Researcher: The target is a recombinase family protein from Vibrio parahaemolyticus, possibly just one domain: MRLGFVLDDGDLAIQLRALDAARCDQIVQGDALDVVKRLSGGDVLVVWRIDKLATDLSRLQRIIKQVHDAGASLELIFERINSRAGGDFNLPALVNLFEKI

The starting binder is an antibody Fv: VH: EVQLVQSGAEVKKPGESLRISCKGSGYTFTDDYIEWVRQMPGKGLEWMGDIDPYNSQTTYSPSFQGHVTISADKSISTAYLQWSSLKASDTAMYYCARRNRDTGFVMDYWGQGTLVTVSS VL: DIVMTQTPLSLPVTPGEPASISCKSSQSLGDISFLSLGLTWYLQKPGQSPQLLIYWLSKRFSGVPDRFSGSGSGTDFTLKISRVEAEDVGVYYCQNSQTRRATFGQGTKLEIK

Co-folded model of the target and the binder:
């Protein structure tokens, strides 16, 4: 399942358009830590841009850990990142990207 | 103003083929999806599938997969719903609706409907 | 699939009185503490096609009078009409719009008694 996640903010329309283009089967909103509990093995969490998922590194790390613990992956459309590229999730690269934003 | 205009009512026999149409105007046709919805006589609404008119990518409800074909001709801003072999149980009202990509999975404008009657 | 269940199925009302229609989903359409983007309401007037009434739980579509309001959370949602008018007769449908495969409630027929 491709699960799209949106933040209900001033960018809602662009997020919805991006998630549609990424062929999401479902689009949800809410607390990201609660949303990732819905993930199962083989699922993909799709987010338009990393800042819609988390605004601090500690929270981002917790979200990423739960995604991977579920056997799922993360896709960031704007950053063009897929957490399964190369077989392993590259947390240092994501920390670098987060700090640049 | 956004309008979806559907082809006229059809009376058919079981086993015959049929194609009904939905013409969009008042917006850029390739910007948004066309959804197809069935309403059986005296019943509620049932989603059949959709098409992205830009690239002809389709998604079908499992209940209709293999029974109907959804297509589009973007040069004339028209989507189609097609049966190769009608059944009596296909007797229904068929609506097209526009899905505005900016709203998620919401159908904002609907066609007037096409009544299809399949009887021996 | 997410099953949408409406009550009542038939709703006779006196003009000028309020009306309320319930819609329940078989799965949460959002976090209990947040507005649901996945809940939409349509009105099908007699002999007409459906028309969008409310989307994103509570947002009225263009031209929809403010006597219509939507609310709810989780699995429980409500459409309210503050003062029913004769033009409000028809069948009201809720829709799960959280998933690409749309699912609709059975419909609630609103009638003037």
């Amino acid at each position: 399942m491709r699960l799209g996640f949106v933040l209900d903010d001033g960018d809602l329309a662009i997020q919805l358009r991006a998630l549609d283009a990424a062929r999401c089967d479902q689009i949800v909103q809410g607390d990201a830590l609660d949303v990732v509990k819905r993930l199962s093995g083989g699922d993909v969490l799709v987010v338009w841009r990393i800042d819609k998922l988390a605004t601090d590194l500690s929270r981002l790390q917790r979200i990423i850990k739960q995604v991977h613990d579920a056997g799922a992956s993360l896709e960031l459309i704007f950053e063009r990142i897929n957490s399964r590229a190369g077989g392993d999730f590259n947390l240092p690269a994501l920390v670098n990207l987060f700090e640049k934003i | 103003e956004v309008q979806l205009v559907q082809s006229g009512a059809e009376v058919k026999k079981p086993g015959e083929s049929l194609r009904i149409s939905c013409k969009g105007s008042g917006y850029t046709f390739t910007d948004d999806y066309i959804e197809w919805v069935r309403q059986m006589p005296g019943k509620g609404l049932e989603w059949m599938g959709d098409i992205d008119p830009y690239n002809s990518q389709t998604t079908y409800s499992p209940s209709f997969q293999g029974h109907v074909t959804i297509s589009a001709d973007k040069s004339i801003s028209t989507a189609y719903l097609q049966w190769s072999s009608l059944k009596a149980s296909d007797t229904a009202m068929y609506y097209c609706a526009r899905r505005n990509r900016d709203t998620g999975f919401v159908m904002d404008y609907w066609g007037q409907g096409t009544l299809v009657t399949v009887s021996s | 699939d997410i099953v949408m269940t409406q009550t009542p199925l038939s709703l006779p009302v006196t003009p000028g009185e309020p009306a309320s229609i319930s819609c329940k989903s078989s799965q949460s359409l959002g976090d209990i503490s947040f507005l649901s983007l996945g809940l939409t309401w349509y009105l099908q007037k007699p002999g007409q096609s459906p028309q969008l009434l409310i989307y994103w739980l509570s947002k009225r579509f263009s031209g929809v009078p403010d006597r219509f309001s939507g609310s709810g959370s989780g699995t429980d949602f409500t459409l309210k009409i503050s003062r029913v008018e004769a033009e409000d007769v028809g069948v009201y449908y809720c829709q799960n719009s959280q998933t690409r495969r749309a699912t609709f409630g059975q419909g609630t027929k609103l009638e003037i008694k």

Where is the site?

Modeller: It spans a helix bearing Leu12, Arg17 and Asp20, a loop containing Arg23 to Asp25, and the strand from Gln26 to Val28 that leads into Gln29 and Gly30. Heavy and light chain residues carry H: and L:, while target residues have no prefix. Numbering is sequential along each chain. Every structure and outcome here is a model's prediction, plausible but untested by experiment.

Researcher: Each trial builds on the best design so far. Is H:D102E + L:L37D predicted to retain, exceed or fall short of the starting design's binding?

Modeller: It falls far short and is dropped. H:Asp102 forms a salt bridge with Arg17, and L:Leu37 rests against Leu12 and Gln29. The variant has no reliable placement, so its contacts are unknown. Glutamate keeps the charge but lengthens the reach, while aspartate brings charge to a partly greasy patch. Either could be costly.

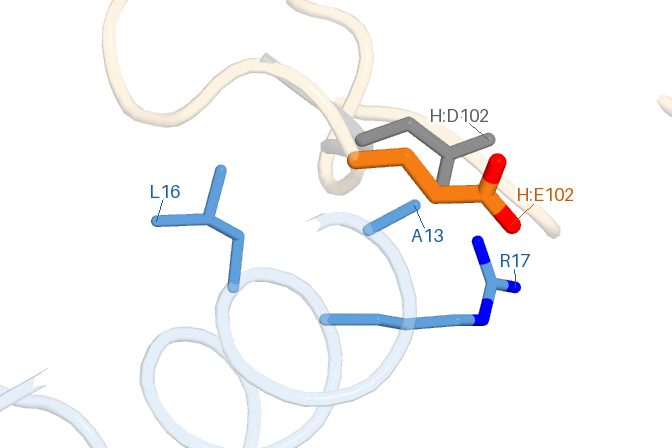
H:D102E beside Ala13, Leu16 and Arg17, with the old side chain gray, the new one orange and target residues blue. In every panel, a dashed line is a polar contact in that particular model; the text follows the consensus of the predictions, so the two can differ.

Researcher: Might H:F105V + L:Q98I be expected to bind more poorly?

Modeller: Yes, far more poorly, so it is discarded. H:Phe105 lies against Ile27. L:Gln98 hydrogen-bonds to Gln26, touches Val28 and pairs backbones with Ile27. The model cannot place the variant with confidence. Valine may be too short to replace the ring, and branched isoleucine may fit the strand badly.

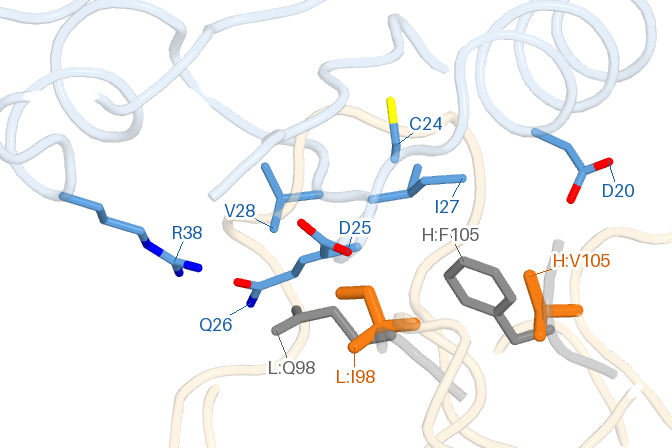
L:Q98I and H:F105V, laid onto the earlier design's pose, near Gln26, Ile27 and Val28.

Researcher: Does L:Q98E + L:R100H render the modelled binder less effective?

Modeller: Yes, much less, and neither edit stays. L:Arg100 makes a salt bridge with Asp20 and hydrogen-bonds to the backbones of Cys24 and Asp25. No dependable pose emerges, but histidine is shorter and mostly neutral, and glutamate adds negative charge near an acidic stretch. Both plausibly hurt.

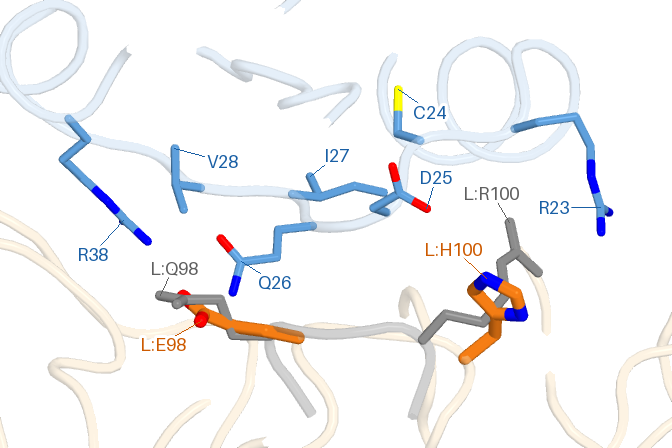
L:Q98E and L:R100H with target residues Arg23 through Val28.

Researcher: Does L:S28E + L:D31Q strengthen predicted binding?

Modeller: No, it stays about the same, so the starting design stands. L:Ser28 only grazes Arg38, whereas glutamate forms a salt bridge with it. Glutamine removes the like-charge pairing of L:Asp31 with target Asp34 and settles against Gly30. However, L:Gln98 loses its hydrogen bond to Gln26. That may offset the gains, or exposed charges here may simply matter little.

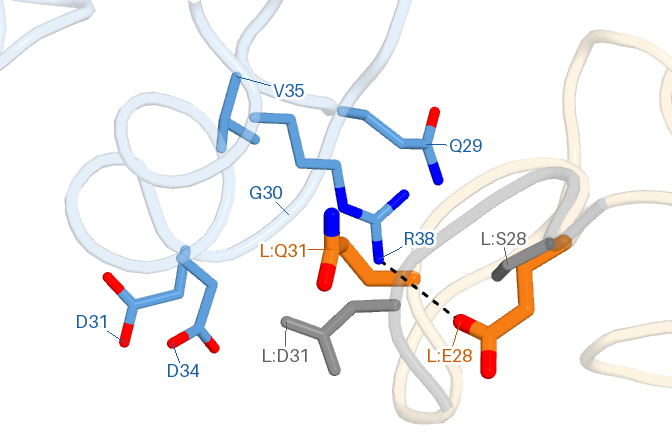
L:D31Q and L:S28E near Gly30, Asp34 and Arg38.

Researcher: How should H:F105Y + L:F34G compare in binding with the best design so far?

Modeller: It should fall short, and it is set aside. The pose is uncertain. Tyrosine adds a hydroxyl to the ring that meets Ile27, perhaps where there is no room. L:Phe34 has no steady target contact, but glycine could loosen its loop.

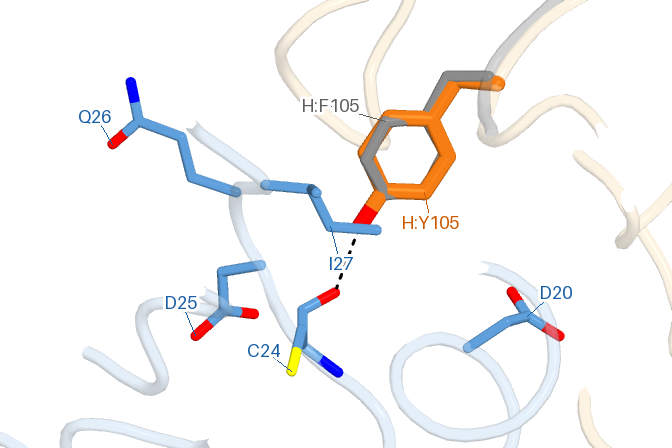
H:F105Y near Asp20, Cys24 and Ile27.

Researcher: Would you expect poorer binding from H:R99F + H:F105Y?

Modeller: Yes, far poorer, so this goes too. H:Arg99 forms a salt bridge with Asp20, which phenylalanine cannot do. Without a trustworthy pose, I can only infer that losing this charge adds to any cost of tyrosine beside Ile27.

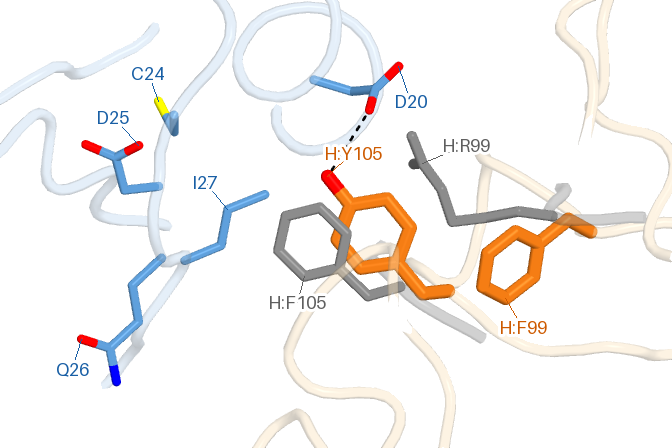
H:F105Y and H:R99F near Asp20 and Ile27.

Researcher: Is L:L35V + L:R100H predicted to make the binder less effective?

Modeller: Yes, less effective, and it is not kept. L:Leu35 hydrogen-bonds to Gln29 through its backbone, which valine could in principle preserve. That points toward the loss of L:Arg100 and its reach to Asp20, although the placement is too uncertain to confirm it.

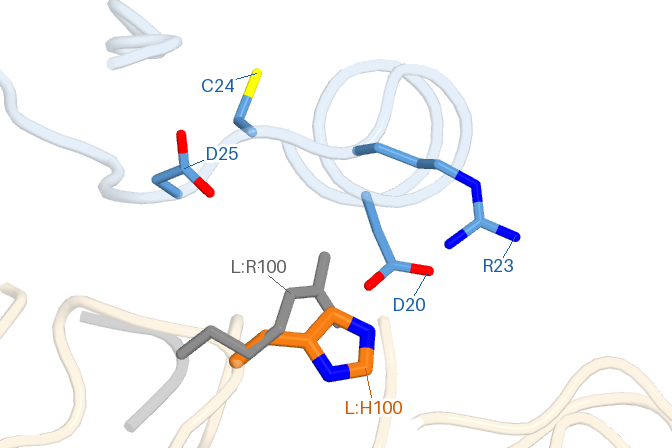
L:R100H with Asp20, Arg23, Cys24 and Asp25.

Researcher: Does H:F105M + L:R100F tighten binding in the model?

Modeller: No, predicted binding weakens, and the pair is dropped. Again the complex is poorly defined. Methionine offers Ile27 a flexible chain in place of a flat ring, and phenylalanine offers Asp20 no charge. Either may explain the decline.

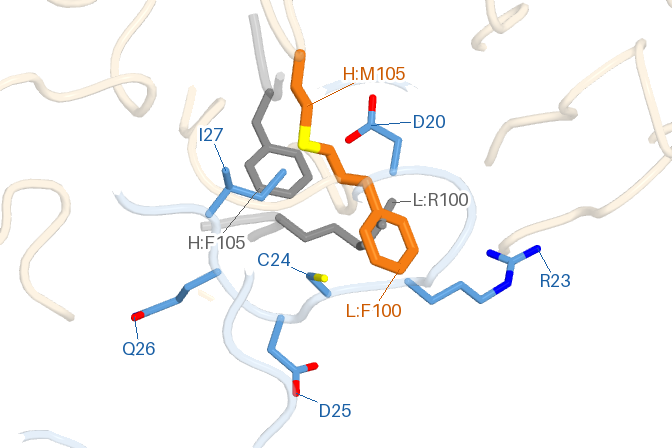
L:R100F and H:F105M near Asp20, Asp25 and Ile27.

Researcher: Is L:I32P + L:F34Y expected to match, exceed or trail the best design so far?

Modeller: It exceeds it and becomes the best design so far. Neither original residue contacts the target steadily. L:Tyr34 now lies against Gln29 and Gly30, where a ring with a polar tip seems well suited. L:Pro32 makes no steady contact but may stiffen the loop, so the credit cannot be divided. Elsewhere, H:Arg101 gains contact with Arg17, and L:Gln98 loses its hydrogen bond to Gln26.

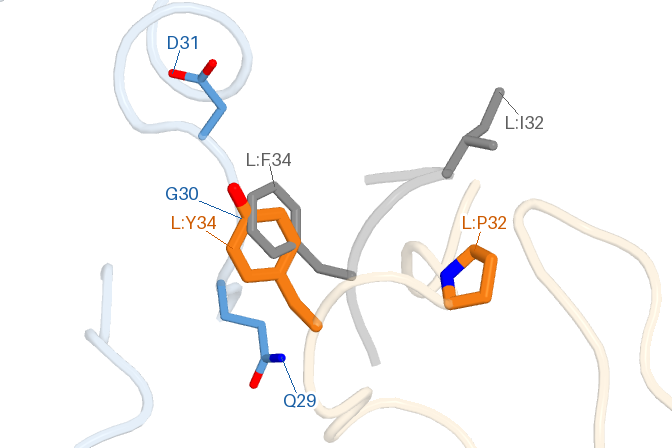
L:F34Y and L:I32P near target Gln29, Gly30 and Asp31.

Researcher: With those edits in place, might H:R101D + L:L37M bind more poorly?

Modeller: Yes, far poorer binding is expected, and both are discarded. H:Arg101 lies against Arg17, despite their like charges, and forms a salt bridge with Asp20. L:Leu37 touches Gln29. The variant finds no convincing pose. Aspartate probably repels Asp20, though methionine may also contribute.

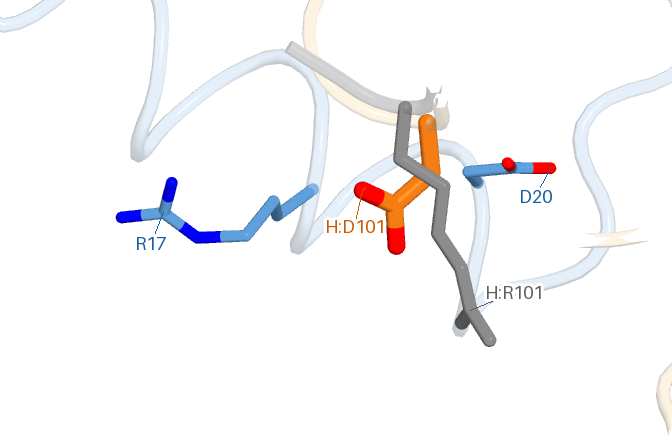
H:R101D with Arg17 and Asp20.

Researcher: Does H:R101D + L:Q98L leave the modelled binder less effective?

Modeller: Yes, far less, so it is not carried forward. L:Gln98 pairs backbones with Ile27 and touches Val28, and leucine could keep that pairing. The new contacts cannot be read reliably, but a second large drop involving H:R101D suggests that Asp20 needs its positive partner.

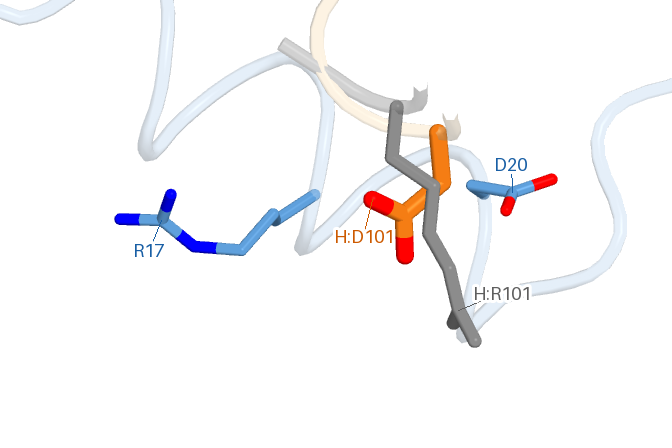
H:R101D beside Arg17 and Asp20.

Researcher: Should H:Q57G + L:Q98L strengthen binding?

Modeller: No, predicted binding gets weaker, and the pair is dropped. H:Gln57 rests against Arg23, and glycine gives up that contact. L:Leu98 keeps the backbone bond to Ile27 and now leans on that residue instead of Val28. L:Arg100 also loses its salt bridge with Asp20. The losses around Arg23 and Asp20 are the likeliest cause.

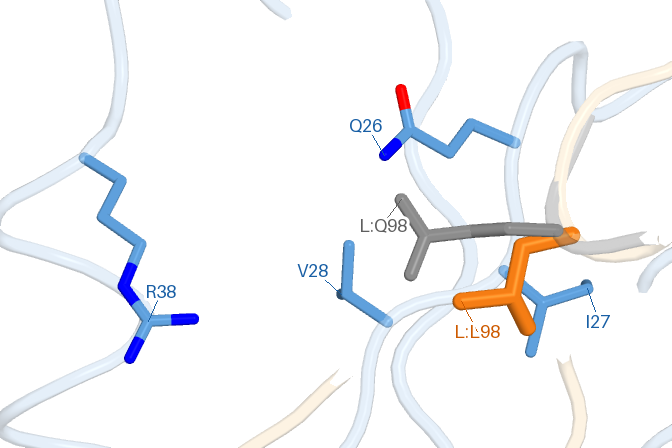
L:Q98L with Gln26, Ile27 and Val28.

Researcher: Does the model have H:D102G + L:S36N retaining, exceeding or falling short of the current binding?

Modeller: Falling short, so neither is kept. H:Asp102 touches Ala13 and forms a salt bridge with Arg17, whereas glycine merely brushes Leu16 and Arg17. Serine and asparagine at L:36 both just skim Gln29. H:Arg101 no longer has its charge close to Arg17, but that relief apparently does not repay the lost salt bridge.

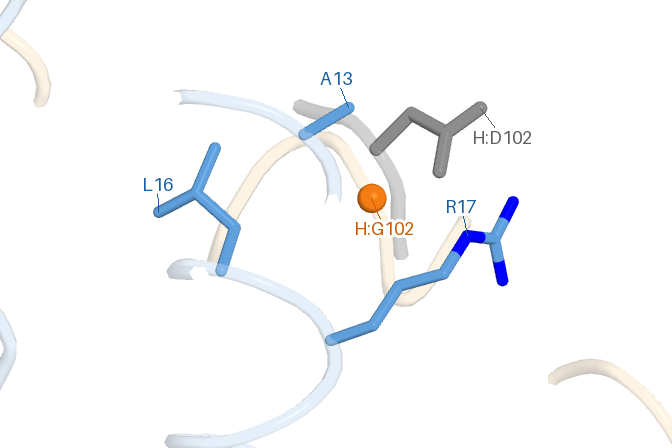
H:D102G beside Ala13, Leu16 and Arg17.

Researcher: Might H:F105L + L:Q27E be expected to lose binding?

Modeller: Yes, by a large margin, and it is discarded with no clear pose. L:Gln27 hardly reaches Arg38, so its contacts explain little. Leucine keeps H:105 hydrophobic but removes the ring beside Ile27, which suggests that shape matters there as well as greasiness.

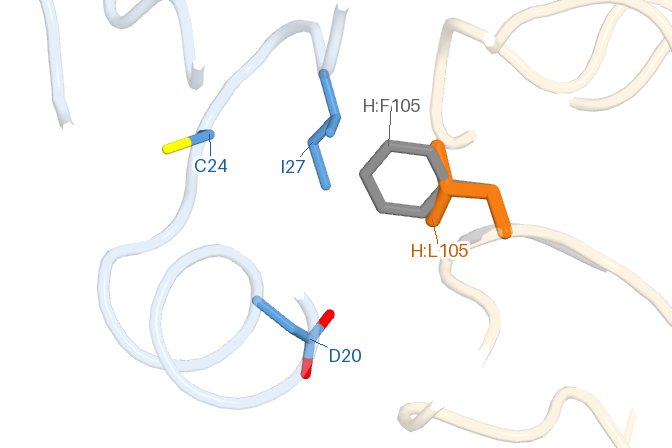
H:F105L near Asp20, Cys24 and Ile27.

Researcher: Is H:Y33S + L:Q98L predicted to render the binder less effective?

Modeller: No, far more effective, and both edits are kept. H:Tyr33 lies against Asp20 and hydrogen-bonds to Arg23, while serine only just reaches Asp20. H:Asp50 now forms a salt bridge with Arg23, perhaps because removing the ring makes room, although Arg23 also comes near the positive H:Arg99. L:Leu98 keeps the Ile27 backbone bond and rests against Gln26, and L:Arg100 gains contact with Asp25. L:Q98L also appears in two weaker variants, so its value may depend on its partner, and neither edit is tested alone.

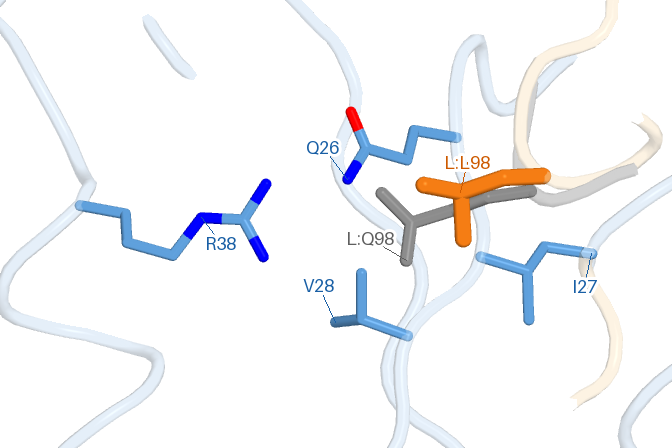
L:Q98L alongside Gln26, Ile27 and Val28.

Researcher: Which design is best overall?

Modeller: The one combining H:Y33S + L:I32P + L:F34Y + L:Q98L. It is predicted to bind far better than the start, with a confidently modelled interface. Its sequence is: VH: EVQLVQSGAEVKKPGESLRISCKGSGYTFTDDSIEWVRQMPGKGLEWMGDIDPYNSQTTYSPSFQGHVTISADKSISTAYLQWSSLKASDTAMYYCARRNRDTGFVMDYWGQGTLVTVSS VL: DIVMTQTPLSLPVTPGEPASISCKSSQSLGDPSYLSLGLTWYLQKPGQSPQLLIYWLSKRFSGVPDRFSGSGSGTDFTLKISRVEAEDVGVYYCQNSLTRRATFGQGTKLEIK

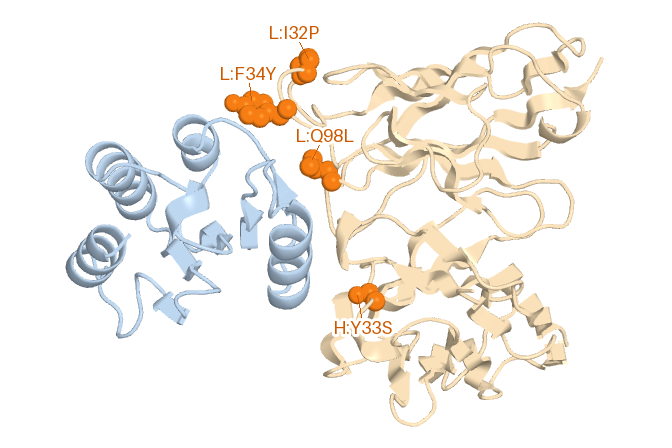
The whole final complex, with the target pale blue, the binder pale orange and side chains that differ from the start as orange spheres.

Researcher: What does this target want from a binder?

Modeller: The predictions favor a cluster of complementary charges. Arginines at H:99, H:101 and L:100 surround Asp20, and L:Arg100 also grips the backbone at Cys24 and Asp25. Aspartates at H:32 and H:102 meet Arg17. Arg23 is held by H:Asp50, H:Gln57 and H:Thr59, apparently helped by a small residue at H:33.

Along the strand, they favor backbone pairing from L:98 and L:100, with leucine at L:98 when serine occupies H:33, and phenylalanine at H:105 against Ile27. Beyond it, L:Tyr34, paired with L:Pro32, covers Gln29 and Gly30. L:Leu37 also meets Gln29, and L:Trp56 supplies a hydrophobic face for Leu12.

They disfavor neutralizing or reversing the arginines around Asp20, replacing H:Phe105, H:Asp102 or L:Leu37, and trimming H:Gln57 to glycine, although each warning comes from paired edits. An extra salt bridge out at Arg38 brings no evident predicted gain.